# Designing an antibody Fv against very short patch repair endonuclease

The target is bacterial very short patch repair endonuclease: MDRLSPERRSWLMSRIRGANTKPEIQVRSLLHRMGYRFRLHRRDLPGTPDIVLPGRRVVVFVHGCFWHGHACKRTKMPKSREDYWLEKIEGNRRRDARKRKELRELGWKVVIVWECEIKRSERLARRMRATLGE

The starting Fv, numbered sequentially along each chain: VH: QVQLQQSGPELVKPGASVKISCKASGYSFKVSFMSWVKQRPGEGPEWIGRIIPYFGSTSSTGKFKDKATLTADKSSNTAYIHLSSLTSEDSAVYFCARGDRWIDMDYWGQGTTLTVSS VL: DIQMTQSPASLSASVGEAVTITCRLSENVENDLAWYQQKQGKSPQLLVYRASTLAEGVPSRFSGSGSGTQFSLKINSLQPEDFGTYYCQHDDDDPFTFGGGTKLEIK

This is the structural model for those sequences.
């Protein structure tokens, strides 16, 4: 039976409780240092995007890799209670897809930043500049 | 025992498409990764990308973004790679490889030889 | 992409000798490096993962070492079944890349 480490359990609980996770703070800090202007957690937009750049009409979601089913090395697939965790993640993925579609229909460009990308901050910065422009 | 059985060799014309299969057994297919690797004659392996079969989510190199599409059918424990707009550069052996929680490519299929010839 | 330089490109040695193959990377991958053996016409087989952990069933004459940007695979007391091509591969971040390979031939 797979058992969650204390650190993993704490991380999962913070994602369930909502906003202002460590990855979100790291991405906001990066964008701020790069000189971008943005607003946080606009509840009037589908999905309450973590970061909104109104002048560029871009929204940014910061996703935990496990919680959103990212196909990266850092996603540690569950060893126990597989159906429970897979169902929760699939629900998140369906909601993600629906909210991205709604945002695009409203004329927003949707950008996803995965928690695994934050490890390589220079690479992430290059991706953000290429995606958001100068 | 983990086993990955790939579909047989393919001989196709330029411009065609092909779908190569990899049937898995002996482990929980839905909670593992499946990677695909290309190897041209006389060359080293080249990682194409991976899929999480349960979700269908994929990650791949930019080089293969418009060439290869990874899919999976979790009801049949089978992963697929679809290769489109084939050219002679696509002639290679294609491998599937299972990733476990800690090891990215610990068991490999036998390989599928694709020959693109006019 | 992380550039990987594997050396030597080819190597000849006698049964019973020891050989060392090296892999240098353009970026620090900590211990996220694997080694594979590939025999002609066969799929690659995992030998070492996480730089130094032997995969199940791999003989103890194989050992991996190193961290960061420089890694080695050592084969002690070569056996006839050890000839083939060896590849290093990093799995630190996407995309995964392989080294150019080392062809090991038995004298």
């Amino acid at each position: 039976m797979d058992r969650l480490s204390p650190e993993r359990r704490s991380w999962l609980m913070s994602r369930i409780r909502g906003a202002n996770t460590k990855p979100e703070i790291q991405v906001r800090s990066l964008l701020h240092r790069m000189g971008y202007r943005f607003r946080l957690h606009r509840r009037d937009l589908p999905g309450t995007p973590d970061i909104v750049l109104p002048g560029r009409r871009v929204v940014v979601f910061v996703h935990g890799c496990f919680w959103h089913g990212h196909a990266c090395k850092r996603t540690k697939m569950p060893k126990s209670r597989e159906d429970y965790w897979l169902e929760k993640i699939e629900g998140n993925r369906r909601r993600d897809a629906r909210k991205r579609k709604e945002l695009r229909e409203l004329g927003w460009k949707v950008v996803i930043v995965w928690e695994c990308e934050i490890k390589r901050s220079e690479r992430l910065a290059r991706r953000m500049r290429a995606t958001l422009g100068e | 025992q983990v086993q990955l059985q790939q579909s047989g060799p393919e001989l196709v014309k330029p411009g065609a498409s092909v779908k190569i299969s990899c049937k898995a057994s002996g482990y929980s297919f839905k909670v593992s990764f499946m990677s695909w690797v290309k190897q041209r004659p006389g060359e080293g392996p080249e990682w194409i990308g991976r899929i999480i079969p349960y979700f269908g989510s994929t990650s791949s190199t930019g080089k293969f973004k418009d060439k290869a599409t990874l899919t999976a059918d979790k009801s049949s424990n089978t992963a697929y790679i679809h290769l489109s707009s084939l050219t002679s550069e696509d002639s290679a052996v294609y491998f599937c490889a299972r990733g476990d929680r800690w090891i990215d490519m610990d068991y490999w299929g036998q390989g599928t030889t694709l020959t693109v010839s006019s | 992409d992380i550039q990987m330089t594997q050396s030597p490109a080819s190597l000849s040695a006698s049964v019973g000798e020891a050989v060392t193959i090296t892999c240098r990377l353009s970026e620090n991958v900590e211990n996220d490096l694997a080694w594979y053996q590939q025999k002609q016409g066969k799929s690659p087989q995992l030998l070492v993962y996480r730089a130094s952990t032997l995969a199940e069933g791999v003989p103890s004459r194989f050992s991996g070492s190193g961290s960061g940007t420089q890694f080695s695979l050592k084969i002690n007391s070569l056996q006839p079944e050890d000839f083939g091509t060896y590849y290093c591969q990093h799995d630190d971040d996407d995309p995964f890349t392989f080294g150019g390979g080392t062809k090991l031939e038995i004298k």

All structures here, and every gain, loss or lack of change, are computed estimates rather than measurements.

## Trial 1: light D91W

What happens when light D91, in CDR-L3, becomes tryptophan?

The design is predicted to bind better and becomes the working design. The salt bridge to target K73 goes, but the backbone hydrogen bond to it stays, and heavy F33 now packs against target C72 and K73. The gain may come from this rearranged packing.

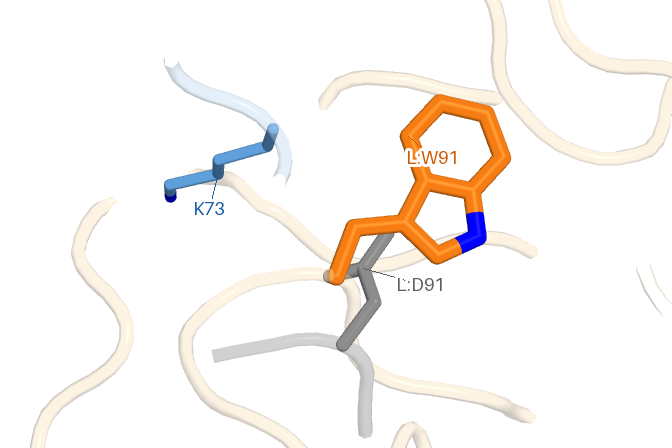
Light D91W beside target K73, with the old side chain gray, the new one orange and target residues blue. Throughout, dashed lines are the polar contacts of just the one model drawn; the text goes by what most predictions agree on, which may be fewer bonds.

## Trial 2: heavy R50Y + light E27P

How does the Fv fare with tyrosine in CDR-H2 and proline in CDR-L1?

It is far less likely to bind, by the model, and the pair is dropped. Heavy R50 packs on target A71 and hydrogen-bonds to its backbone, while light E27 forms a salt bridge with target R120. The variant has no reliable pose, so either loss could be responsible.

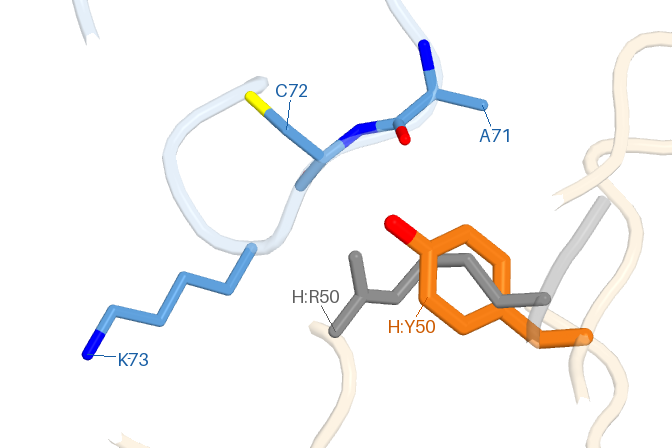
Heavy R50Y with target A71, C72 and K73.

## Trial 3: heavy K30D + light D93Y

What follows from reversing a CDR-H1 charge and removing one in CDR-L3?

Predicted binding is much worse, so the working design stands. Heavy K30 pairs with target D83, and light D93 with target R120 and R123. No dependable structure emerges, but an aspartate would plausibly repel D83, and tyrosine cannot form salt bridges.

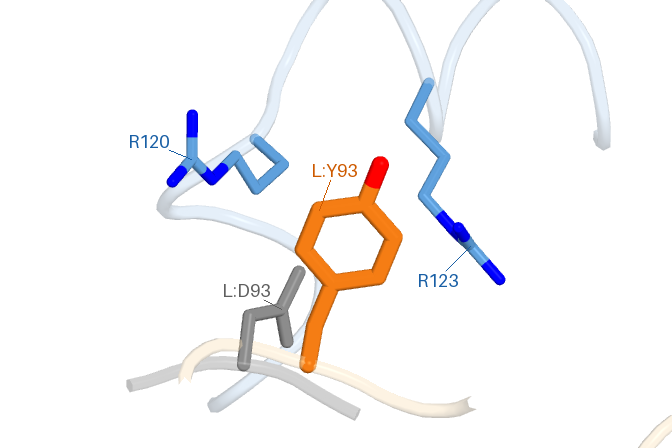
Light D93Y with target R120 and R123.

## Trial 4: heavy D104P

What does proline do at this CDR-H3 position?

It makes binding less likely, by the model, and is discarded. Heavy D104 only grazes target K76, and proline makes no lasting contact. Elsewhere, heavy Y54 loses its hydrogen bond to target E90 and packing shifts toward target M77, suggesting an indirect effect through loop shape.

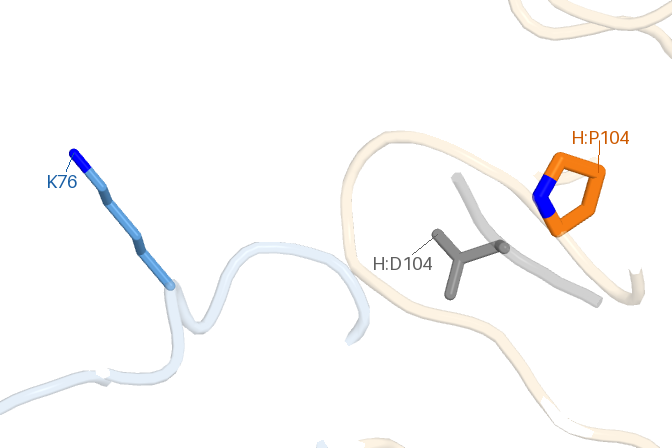
Heavy D104P near target K76.

## Trial 5: light D92E

Does a longer acidic side chain in CDR-L3 change anything?

Predicted binding is about the same, and aspartate stays. Glutamate keeps the salt bridges to target K73 and K119 and the backbone hydrogen bond to K73. It loses target R120, a pairing that seems dispensable at this position.

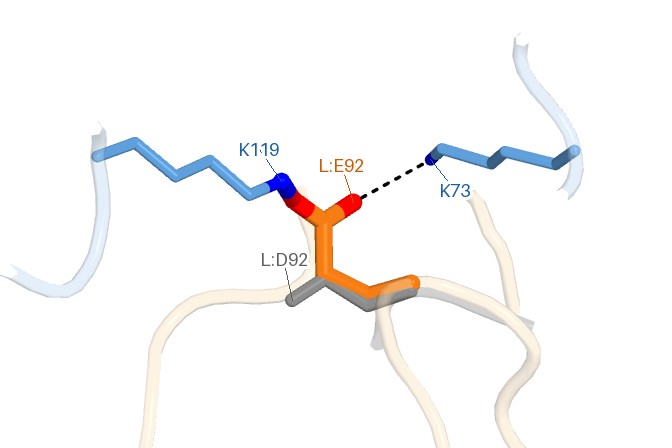
Light D92E with target K73 and K119, the old binder overlaid on the new pose.

## Trial 6: heavy K30W + heavy V31K

What if CDR-H1 takes a tryptophan and its lysine moves one place along?

The variant is predicted to bind far worse and is set aside. Tryptophan cannot reproduce the salt bridge from heavy K30 to target D83. Lysine may also be too long where heavy V31 nestles against target M77, E82 and L86. Without a trustworthy pose, both explanations are tentative.

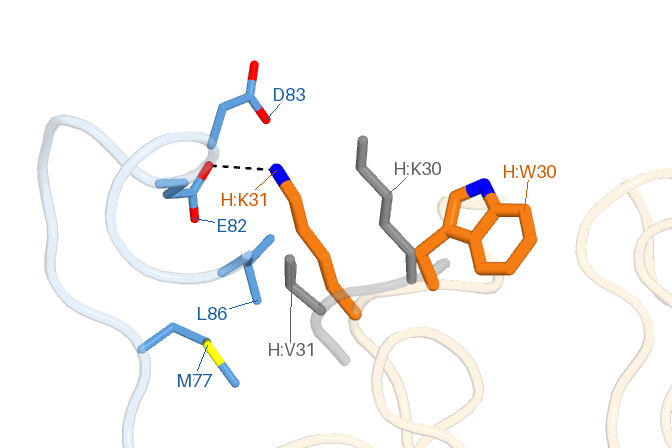
Heavy K30W + heavy V31K with target M77, E82, D83 and L86.

## Trial 7: heavy F33T

How does threonine compare with phenylalanine in CDR-H1?

The model finds it about as likely to bind, and the working design is unchanged. Heavy F33 lies against target C72, K73, T75 and K76, whereas threonine holds no stable contact. Heavy W102 picks up packing on K76, which may compensate.

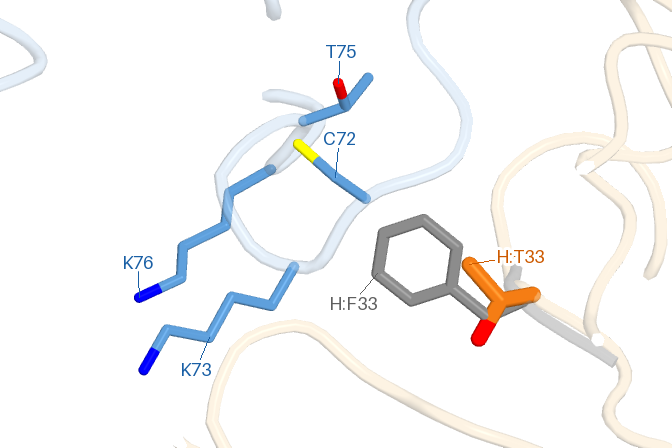
Heavy F33T with target C72, K73, T75 and K76.

## Trial 8: heavy F55Q + light D94V

What comes of glutamine in CDR-H2 and valine in CDR-L3?

Binding becomes far less likely, by the model, and neither is kept. Heavy F55 rests on target G69, L86, I89, E90 and R93, while light D94 only brushes target A71 and R123. Losing the ring from that partly hydrophobic patch is the likelier cause, though the pose is uncertain and neither substitution is tested alone.

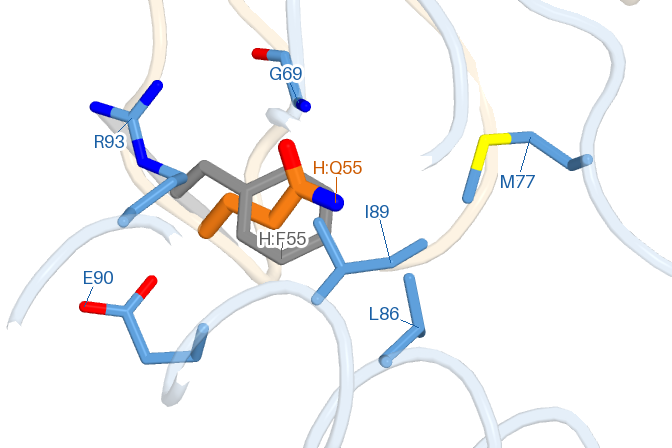
Heavy F55Q with target G69, M77, L86, I89, E90 and R93.

## Trial 9: heavy K30S + heavy Y54W

What is the effect of a smaller CDR-H1 residue and a larger CDR-H2 ring?

The pair is predicted to bind worse and is not retained. Serine gives up the salt bridge to target D83 and the packing on target L86. Tryptophan still touches L86 and hydrogen-bonds to target E90, but no longer packs on E90. Either loss may contribute.

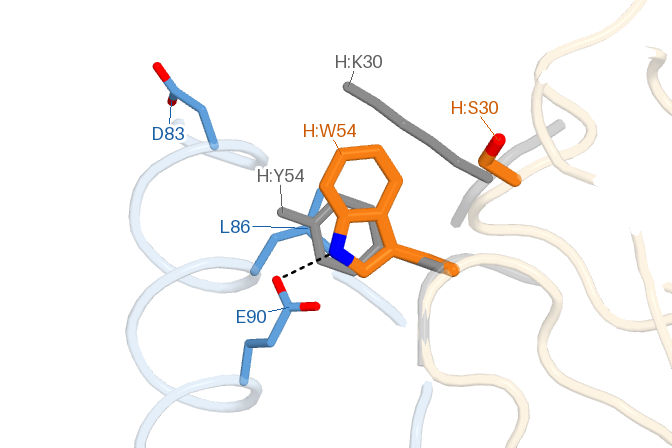
Heavy K30S + heavy Y54W with target D83, L86 and E90.

## Trial 10: heavy F33H + light E27Y

How do histidine in CDR-H1 and tyrosine in CDR-L1 fare together?

This Fv is more likely to bind, by the model, and becomes the working design. Histidine keeps packing on target K73 and hydrogen-bonds to the backbone of target T75. Tyrosine trades the salt bridge with target R120 for packing on K119 and R120 and a hydrogen bond to the K119 backbone. Both polar rings may suit these exposed loops, but their contributions cannot be separated.

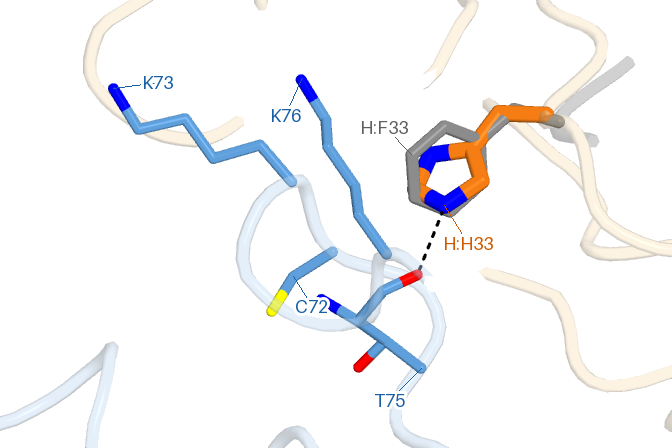
Heavy F33H with target C72, K73, T75 and K76.

## Trial 11: heavy V31A + heavy S57A

What do alanines in CDR-H1 and CDR-H2 do?

Predicted binding improves, and both are carried forward. Heavy A31 still packs on target M77, E82 and L86, while heavy A57 gives up serine's hydrogen bond to the backbone of target G69. Heavy S28 gains a hydrogen bond to E82, and heavy K30 pairs with target D83. Smaller side chains may let CDR-H1 settle against this helix.

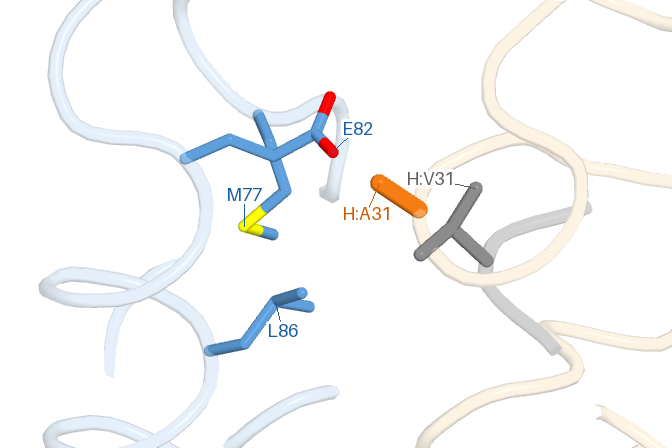
Heavy V31A with target M77, E82 and L86.

## Trial 12: heavy R50L + heavy S59P

What happens when these CDR-H2 residues become nonpolar?

The design is predicted to bind much worse, and both substitutions are dropped. Leucine packs on target A71 and C72 as arginine does, while proline loses serine's contact with A71. That small difference hardly explains so large a fall, and proline may strain the backbone.

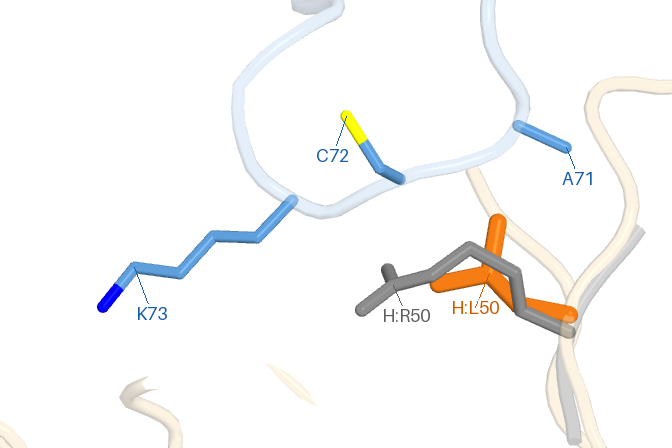
Heavy R50L with target A71, C72 and K73.

## Trial 13: heavy A31H + heavy S59W

How does the interface respond to rings at these small CDR-H1 and CDR-H2 positions?

By the model, binding is much less likely, so the working design stays. Histidine hydrogen-bonds to target D83 but leaves target M77 and L86, and tryptophan packs on target A71 and C72. Heavy S28 loses target E82, and heavy H33 loses target K73. The added bulk may displace its neighbors.

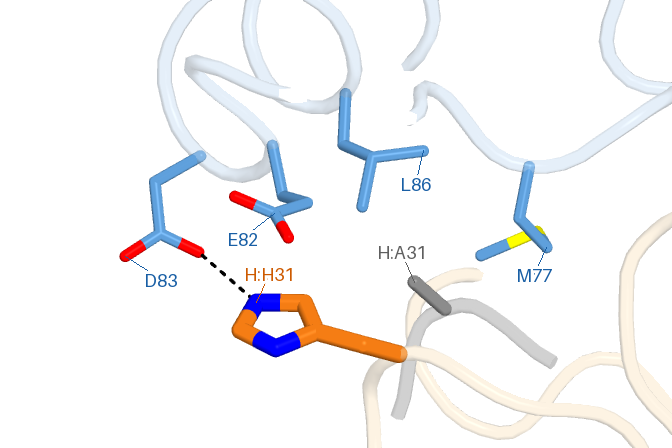
Heavy A31H with target M77, E82, D83 and L86.

## Trial 14: heavy R101G + light Y27E

What results from glycine in CDR-H3 and a return to glutamate in CDR-L1?

The Fv is predicted to bind better and becomes the working design. Heavy R101 packs on target K79, whereas glycine hydrogen-bonds through its backbone to target K73 and K76. Heavy D100 gains a backbone-to-backbone hydrogen bond with target M77, and light E27 restores the salt bridge to target R120. Removing a bulky positive side chain may let CDR-H3 approach this lysine-rich loop, though the credit cannot be assigned to glycine alone.

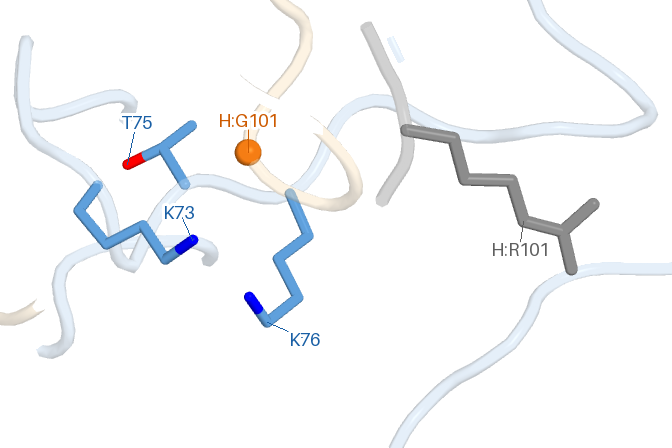
Heavy R101G with target K73, T75 and K76, the old binder overlaid on the new pose.

## Trial 15: heavy Y54F + heavy A57E

What if CDR-H2 loses a hydroxyl and gains an acid?

Predicted binding worsens, and the pair is left behind. Phenylalanine keeps target L86 but loses tyrosine's hydrogen bond to target E87. Glutamate forms a salt bridge with target R93 and packs on target H70 and A71, yet light D94 loses its hydrogen bond to the backbone of target K73. The losses apparently outweigh the new charge pair.

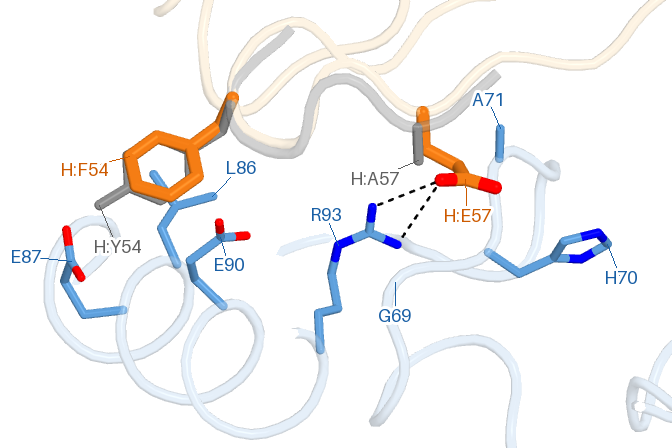
Heavy Y54F + heavy A57E with target G69, H70, A71, L86, E87, E90 and R93.

## Trial 16: heavy R50V + light E27W

How do valine in CDR-H2 and tryptophan in CDR-L1 perform?

They leave the Fv far less likely to bind, by the model, and are not adopted. Valine touches target A71 but not C72, and tryptophan packs on target R120 without a salt bridge. Heavy D100 also loses target M77. Since light 27 has accepted tyrosine, and every replacement of heavy R50 accompanies a steep fall, the arginine is the stronger suspect.

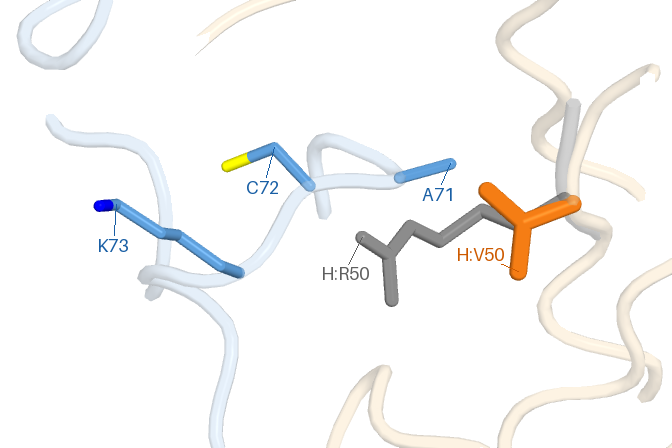
Heavy R50V with target A71, C72 and K73.

## The final design and what this target wants

The best design comes from trial 14 and is predicted to bind far better than the start. It carries heavy V31A + heavy F33H + heavy S57A + heavy R101G + light D91W: VH: QVQLQQSGPELVKPGASVKISCKASGYSFKASHMSWVKQRPGEGPEWIGRIIPYFGATSSTGKFKDKATLTADKSSNTAYIHLSSLTSEDSAVYFCARGDGWIDMDYWGQGTTLTVSS VL: DIQMTQSPASLSASVGEAVTITCRLSENVENDLAWYQQKQGKSPQLLVYRASTLAEGVPSRFSGSGSGTQFSLKINSLQPEDFGTYYCQHWDDDPFTFGGGTKLEIK

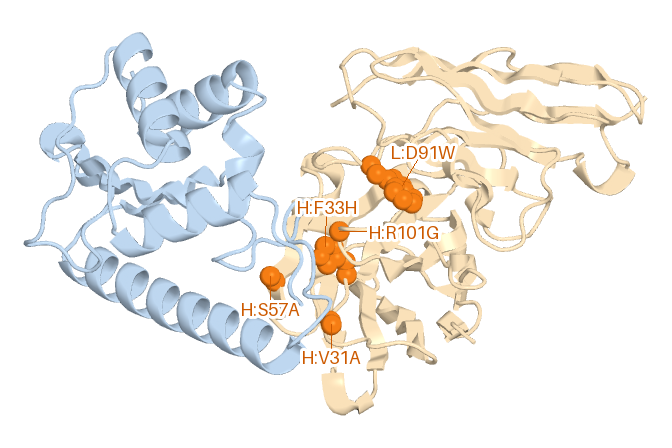
The final complex, with the target pale blue, the binder pale orange and side chains that differ from the start as orange spheres.

Along the target's helix, the predictions favor lysine at heavy 30 facing D83, a small residue at heavy 31 against E82, tyrosine at heavy 54 by L86 and E87, and phenylalanine at heavy 55 over L86 and I89.

Along the target loop from A71 to M77, they favor arginine at heavy 50, serine at heavy 59 and backbone hydrogen bonding from heavy H33, heavy D100, heavy G101 and light W91. Heavy 33 is tolerant, also accepting threonine.

Target K119 and R120 suit acidic partners at light 27, 92 and 93, although tyrosine is tolerated at light 27 and glutamate at light 92.

The predictions argue against replacing heavy K30, R50 or F55, adding bulk at heavy 31 or 59, and placing proline at heavy 59 or 104. Apart from the proline at heavy 104, these warnings come from paired substitutions, so each is an inference.